Scientist: The target is a cupin from Brachybacterium.

Target sequence: MVALTNVITLAIDRAREAADGHYTRHLVRTGPLQQTVIALREGVRLAEHESEVPATIYILYGAIRVDSAEPFVLESGYLHEMPAQRRSVEAISDTVLLLTAVPGPDSVEGEDSVHVLPPL

Starting binder: GLKKLMKKILAYLKVVDPGGMNRILGKNPSPEQLLDHLWLRYDLYDYYKNYYKKIIEADPNASPKIIKKYKKFDRLSKKFMALIKELEAAQ

The two are predicted to dock like this:
């Protein structure tokens, strides 16, 4: 059992202390179901990336801007589907969000073409 | 040492899990955050390894695509468990 109110407070404090303004904690990893808390200091961007993973964002605290063909803002208490395209997300205030994801078997990138790097 | 191992694991993750690096883990994760992420990926790979194993066991004519999926996730789960053990030992 996880008290999200306690997680929000800790996560935002950790994000404020972090050099990159970013903090994560995986709360649920049951089979392919993943739920992750992400805290972002105001102005921090989640990098653009390609993803086919079914996912949602729920804003626990603060607000983000989603950069898409039609940009939009998500505020506290709002749930939205994660865009599949390579997009960026910017915290427009100090933000804590819950990412829920169900990665499929085809979500693994690049492994078959990679030589083992450790212990390089 | 721990710092060297962290750099090697992060370099590996940039290739095999760039979405996790960009969206979830951040640029400078703590050892605890990195370990947390390795467990996330291990559990996912182990789940799909067993999922495809059950299909193969139930179908004597399982396609080469299904067998390839099983082998992929078996390899990945073993690799990530090895990284977890190395990181735990370095702490």
């Amino acid at each position: 059992m996880v008290a999200l109110t306690n997680v929000i407070t800790l996560a935002i404090d950790r994000a404020r202390e972090a050099a990159d303004g970013h903090y994560t904690r995986h709360l649920v990893r049951t089979g392919p179901l993943q739920q992750t808390v992400i805290a972002l200091r105001e102005g921090v961007r989640l990098a653009e990336h390609e993803s086919e993973v079914p996912a949602t964002i729920y804003i626990l605290y603060g607000a983000i801007r989603v950069d898409s063909a039609e940009p939009f803002v998500l505020e506290s208490g709002y749930l939205h589907e994660m865009p599949a395209q390579r997009r960026s997300v910017e915290a427009i205030s100090d933000t804590v969000l819950l990412l829920t994801a169900v990665p499929g078997p085809d979500s693994v990138e690049g492994e078959d073409s990679v030589h083992v790097l450790p212990p390089l | 040492g721990l710092k060297k191992l962290m750099k090697k694991i992060l370099a590996y993750l940039k290739v095999v899990d760039p979405g996790g690096m960009n969206r979830i883990l951040g640029k400078n994760p703590s050892p605890e955050q990195l370990l947390d992420h390795l467990w996330l990926r291990y559990d996912l790979y182990d789940y799909y390894k067993n999922y495809y194993k059950k299909i193969i066991e139930a179908d004597p004519n399982a396609s080469p695509k299904i067998i390839k999926k099983y082998k992929k996730f078996d390899r990945l789960s073993k690799k990530f468990m090895a990284l977890i053990k190395e990181l735990e030992a370095a702490q």

Every structure and binding outcome here comes from computation, not experiment.

Does L44Y, in the binder's second helix, improve predicted recognition of the target?

Colleague: No, predicted recognition worsens, so the starting binder stays. The leucine rests against the target's P32 and P103. Tyrosine keeps P103, reaches V108 and hydrogen-bonds to the G104 backbone, but it leaves P32 and the binder shifts. The larger ring may not fit without disturbing its neighbours.

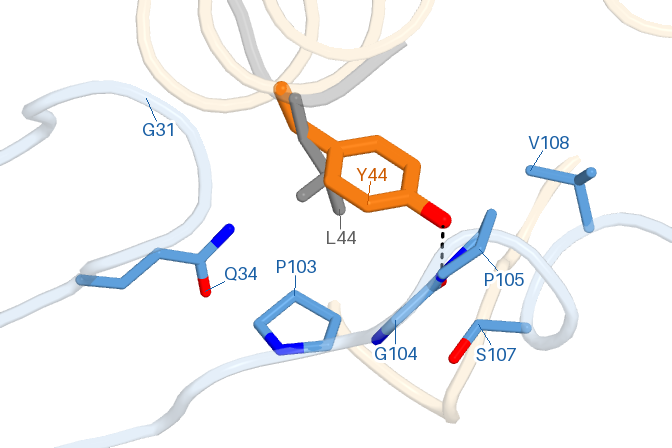
L44Y near target P103, G104 and V108, with the old side chain gray, the new one orange and target residues blue. In every panel, a dashed line is a polar contact in that particular model; only those that persist from model to model count as bonds in the text.

Scientist: In what direction, if any, would L40D, in the same helix, move predicted binding?

Colleague: Downward, so it is dropped. The leucine lies against the target's H26, R29 and Q34. Aspartate still touches H26 and R29 and hydrogen-bonds to Q34, as does the binder's R41. Those bonds probably cannot repay losing a nonpolar surface and partly burying a charge.

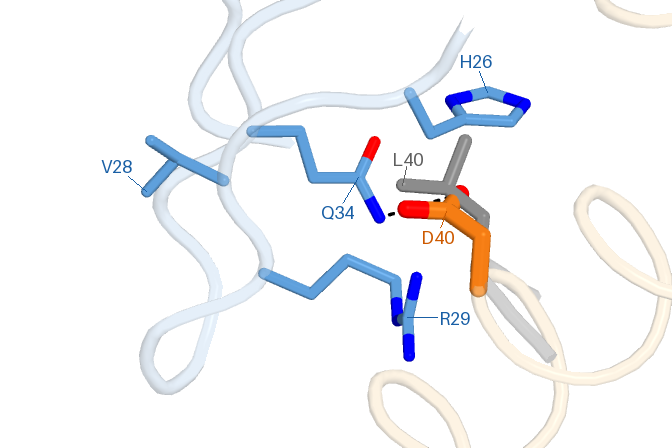
L40D beside target H26, R29 and Q34.

Scientist: Suppose someone swapped in R23F, in the loop after the first helix. Would that be an upgrade?

Colleague: Yes, a predicted upgrade, and it becomes the best design so far. Arginine offers a hydrogen bond to the target's S51. Phenylalanine instead settles among the target's I38, L46, E48, M82, V89 and L99. That pocket is mostly hydrophobic, so burying an aromatic ring there likely explains the gain.

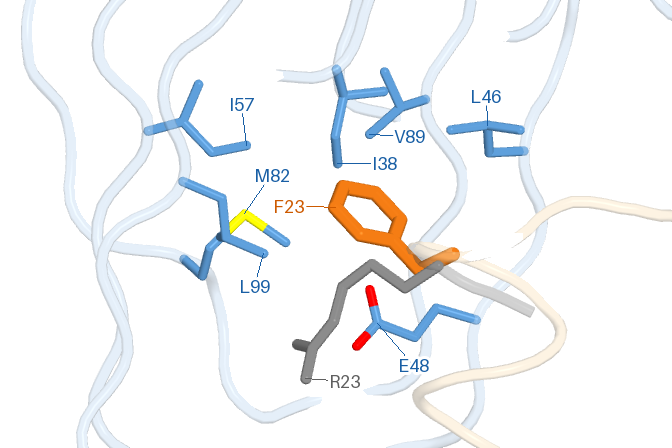
R23F among target I38, L46, M82, V89 and L99.

Scientist: Does adding Y47V, in the second helix, improve recognition?

Colleague: No, modelled recognition worsens, and tyrosine stays. Its ring covers the target's G31 and P32, while valine reaches only G31. Aromatic rings stack well against proline, and valine seems too short to substitute.

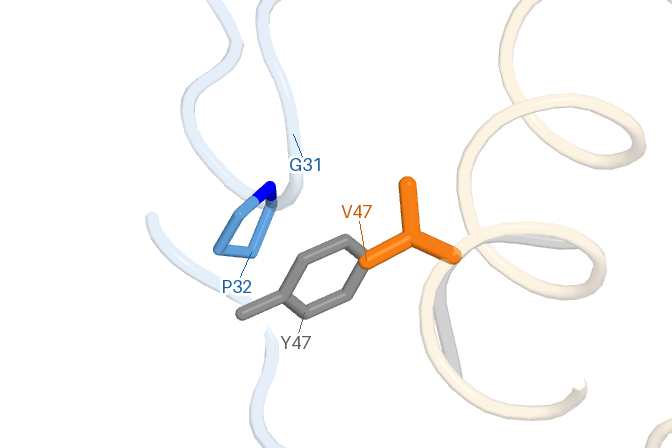
Y47V beside target G31 and P32.

Scientist: Which way, if any, would the loop change I24L move binding?

Colleague: Downward in the prediction, so we keep isoleucine. It touches the target's T24 and L99, and its backbone hydrogen-bonds to H22 and T24. Leucine keeps the T24 bond but leans on H26 instead. The binder's Q33 and H37 also lose hydrogen bonds to that target strand. With side chains of equal size, the branching pattern seems to matter.

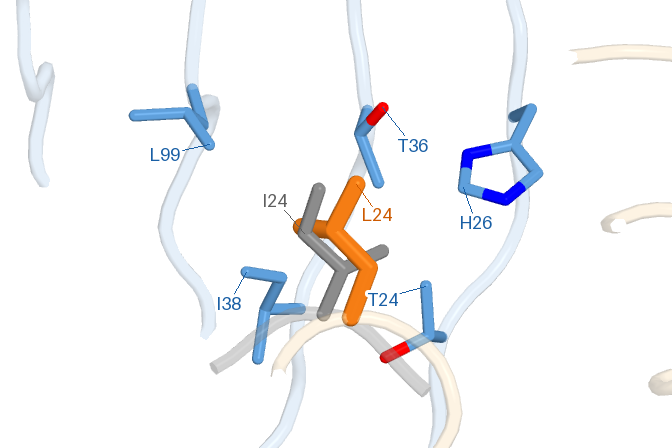
I24L near target T24, H26 and L99.

Scientist: Would swapping in Q33E, early in the second helix, be an upgrade?

Colleague: Yes, a computed upgrade, and it carries forward alongside R23F. Both side chains touch the target's Y23 and hydrogen-bond to the T24 backbone, so the local contacts don't explain it. New links elsewhere may help: the binder's E32 pairs with target R14, and its N28 and Y45 form hydrogen bonds with target D20 and E109.

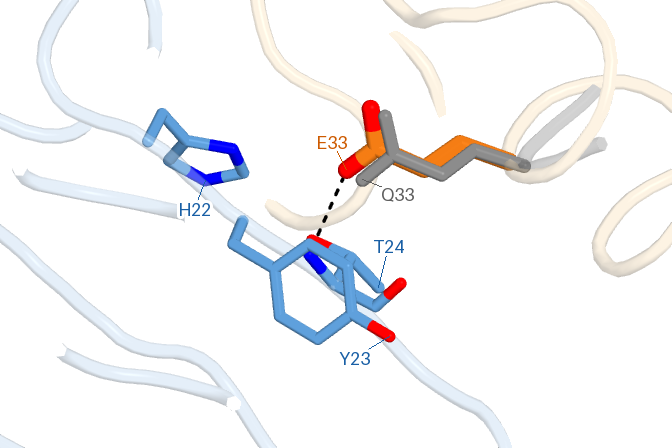
Q33E beside target H22, Y23 and T24.

Scientist: Does A62V, in the loop before the third helix, improve recognition?

Colleague: No, predicted recognition is essentially unaffected, and the change isn't kept. Neither alanine nor valine makes lasting contact with the target.

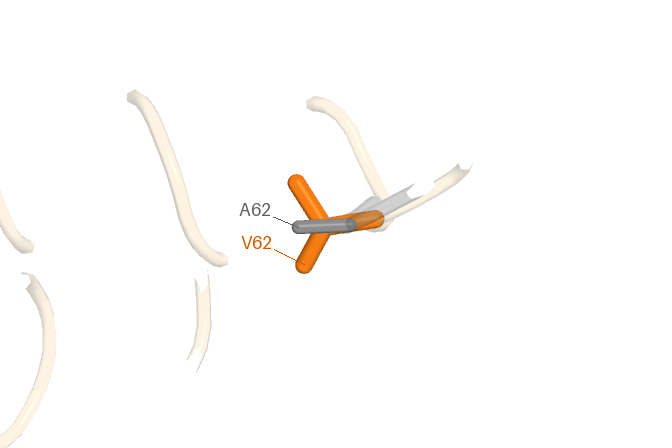
A62V, with no target residue close enough to draw.

Scientist: In what direction, if any, would D36L, in the second helix, move binding?

Colleague: Sharply downward, by prediction, so aspartate stays. It sits against the target's H26 and hydrogen-bonds to its backbone. Leucine's side chain cannot make that bond and only grazes H26, while the binder's P18, L44 and Y45 lose contacts around target V108 and E109. The aspartate appears to anchor the helix.

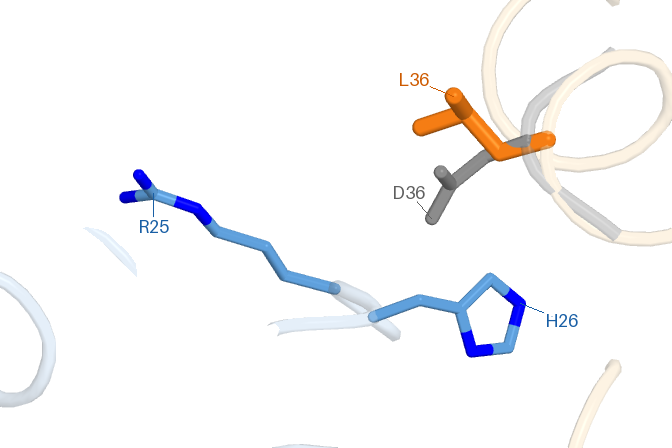
D36L beside target R25 and H26.

Scientist: Suppose someone made K69R and R75H together, in the third helix. Is that an upgrade?

Colleague: No, more of a wash in the model, and neither is kept. Arginine at 69 preserves the lysine's salt bridge to target D106 and adds contact with P105. Histidine at 75 gives up the bridge to D112 and just brushes L117. The effects may cancel, or both may be small.

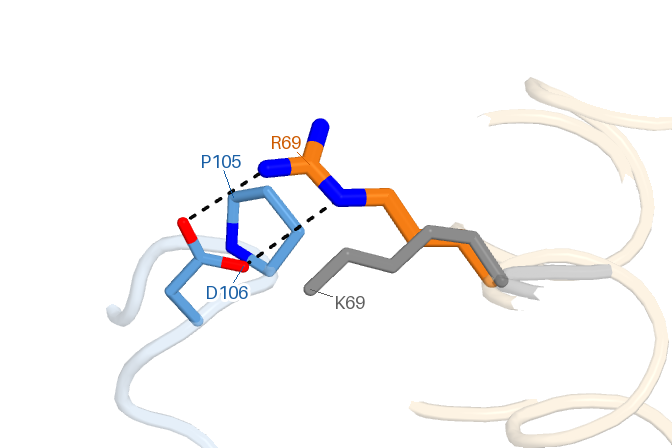
K69R beside target P105 and D106.

Scientist: Does L76F, also in the third helix, improve recognition?

Colleague: No, computed recognition stays about level, so leucine remains. It touches the target's G110 and E111, and phenylalanine only E111. The binder's G19 gains backbone hydrogen bonds to target S51 and S107, but its F23 and I24 lose touch with target L99, perhaps an even trade.

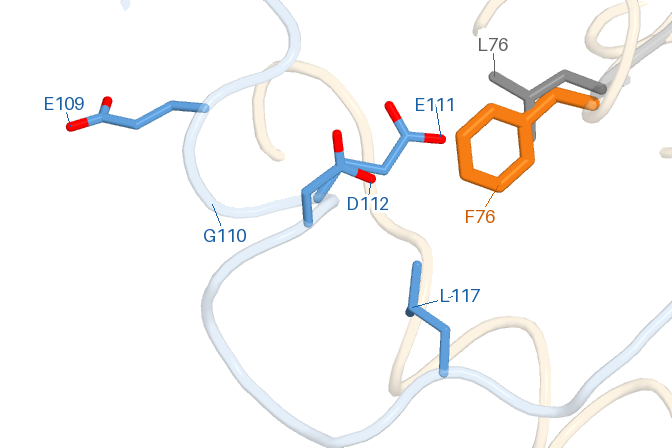
L76F near target G110 and E111.

Scientist: Where would Y12L, in the first helix, together with L76S move binding?

Colleague: Nowhere much; predicted binding stays put, and both are set aside. Tyrosine only skims the target's E111 and L120, whereas leucine nestles against L117 and P118. Serine at 76 retains just faint contact with E111 and V114, and the binder shifts. Position 76 looks tolerant, though leucine at 12 could be masking a loss.

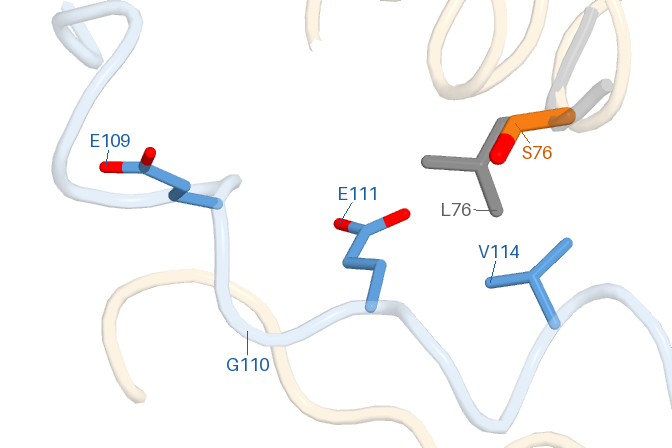
L76S near target G110, E111 and V114.

Scientist: Would swapping in L40F and Y45F, both in the second helix, be an upgrade?

Colleague: No, a predicted downgrade, so neither stays. Phenylalanine at 40 meets the same target residues as leucine: H26, R29 and Q34. At 45, contact with target V108 survives, but the hydrogen bond to the E109 backbone goes with the hydroxyl. The binder's Y48 also leaves target P32. Crowding at 40 or the missing hydroxyl could be responsible; this design can't separate them.

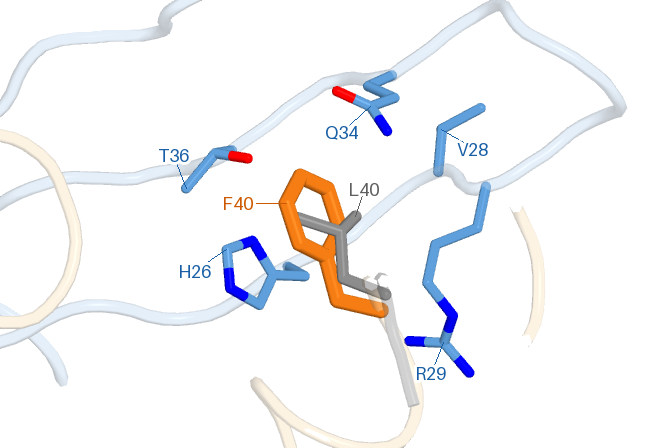
L40F beside target H26, R29 and Q34.

Scientist: Do L10Q, in the first helix, and K27P, in the loop after it, improve recognition?

Colleague: Yes, predicted recognition improves, and both join the best design so far. Position 10 has no lasting target contact either way. Proline rests against the target's D20, replacing the lysine's backbone hydrogen bond to it, and may stiffen the loop. The binder's G19 bonds to target S51 and S107, but it also does so in the L76F design without a net gain. Neither change can take the credit alone.

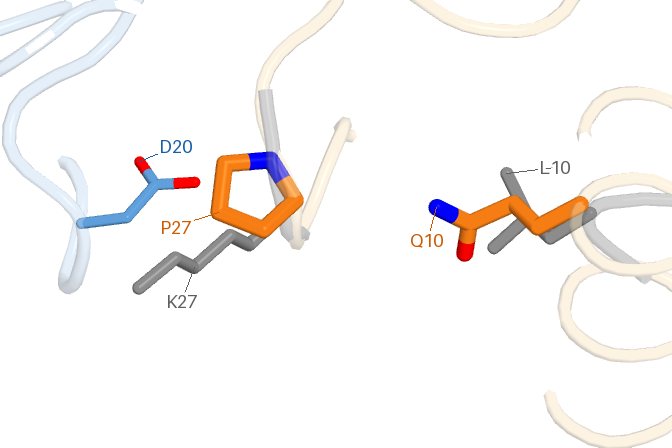
The K27P and L10Q design, with target D20 drawn.

Scientist: Which way, if any, would D43E, in the second helix, plus A62V move binding?

Colleague: Neither way; modelled binding holds steady, and the pair isn't kept. Glutamate reproduces the aspartate's contact and salt bridge with the target's R29, and position 62 remains clear of the target.

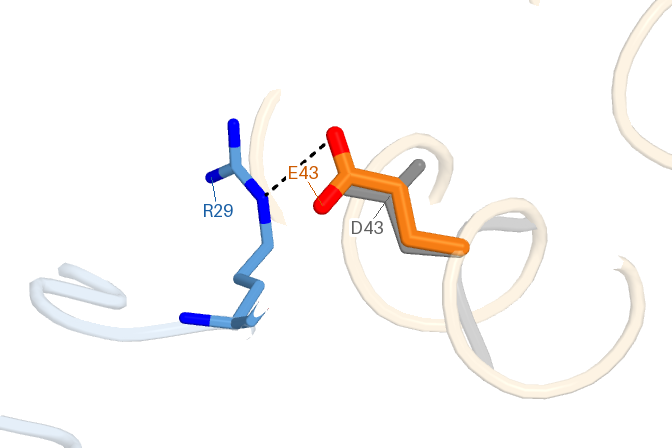
D43E, from the paired design, beside target R29.

Scientist: Suppose someone swapped in D43E alone. Would that be an upgrade?

Colleague: No, another predicted wash, so aspartate stays. Glutamate still lies against the target's R29, though here without the salt bridge. That suggests this particular bridge isn't decisive.

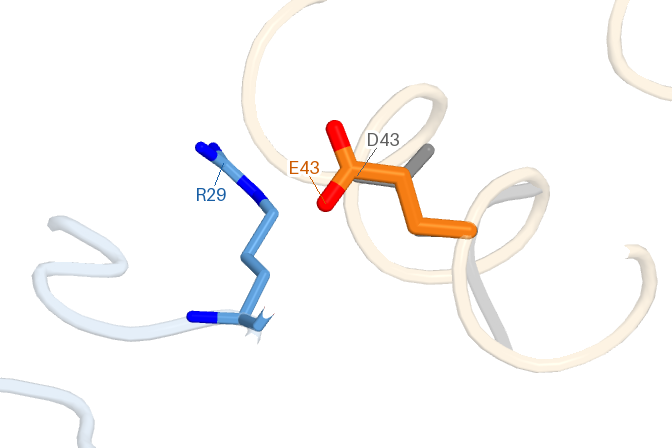
D43E alone beside target R29.

Scientist: Does Y48N, in the second helix, improve recognition?

Colleague: No, predicted recognition is far worse, and tyrosine stays. It spans the target's P32, G104 and P105 and hydrogen-bonds to the P103 backbone. Asparagine keeps only P105. The binder's G19 also loses its bonds to target S51 and S107, and its D17 sits near the like-charged target E109. The tyrosine probably supplies both the reach and the polar tip this proline-rich patch needs.

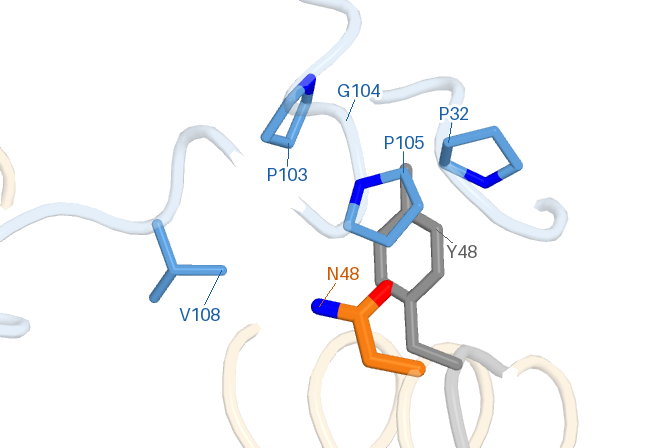
Y48N near target P32, P103, G104 and P105.

Scientist: Which design is best overall?

Colleague: The one carrying L10Q, R23F, K27P and Q33E. It is predicted to bind far better than the starting binder, with a confidently modelled interface.

Final binder: GLKKLMKKIQAYLKVVDPGGMNFILGPNPSPEELLDHLWLRYDLYDYYKNYYKKIIEADPNASPKIIKKYKKFDRLSKKFMALIKELEAAQ

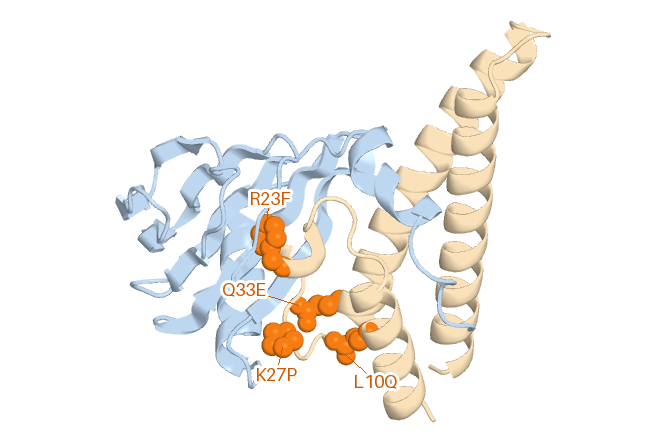
The final complex, with the target pale blue, the binder pale orange and the changed side chains as orange spheres.

Scientist: So what does this target want from a binder?

Colleague: The predictions favor an aromatic ring at binder position 23, in the hydrophobic pocket by target L46 and L99, with isoleucine next door at 24. Along the target strand from Y23 to H26, they favor glutamate at binder position 33 and a hydrogen-bonding aspartate at 36. Leucine is preferred at 40 and 44, and tyrosine at 47 and 48, where the second helix meets the target's prolines.

They disfavor shrinking those tyrosines, especially Y48, making position 36 hydrophobic, putting aspartate at 40 or tyrosine at 44, and combining L40F with Y45F. Binder positions 43, 62 and 76 appear more forgiving. Overall, the predictions favor filling the pocket while preserving the second helix's close fit and its hydrogen bonds to the target's backbone.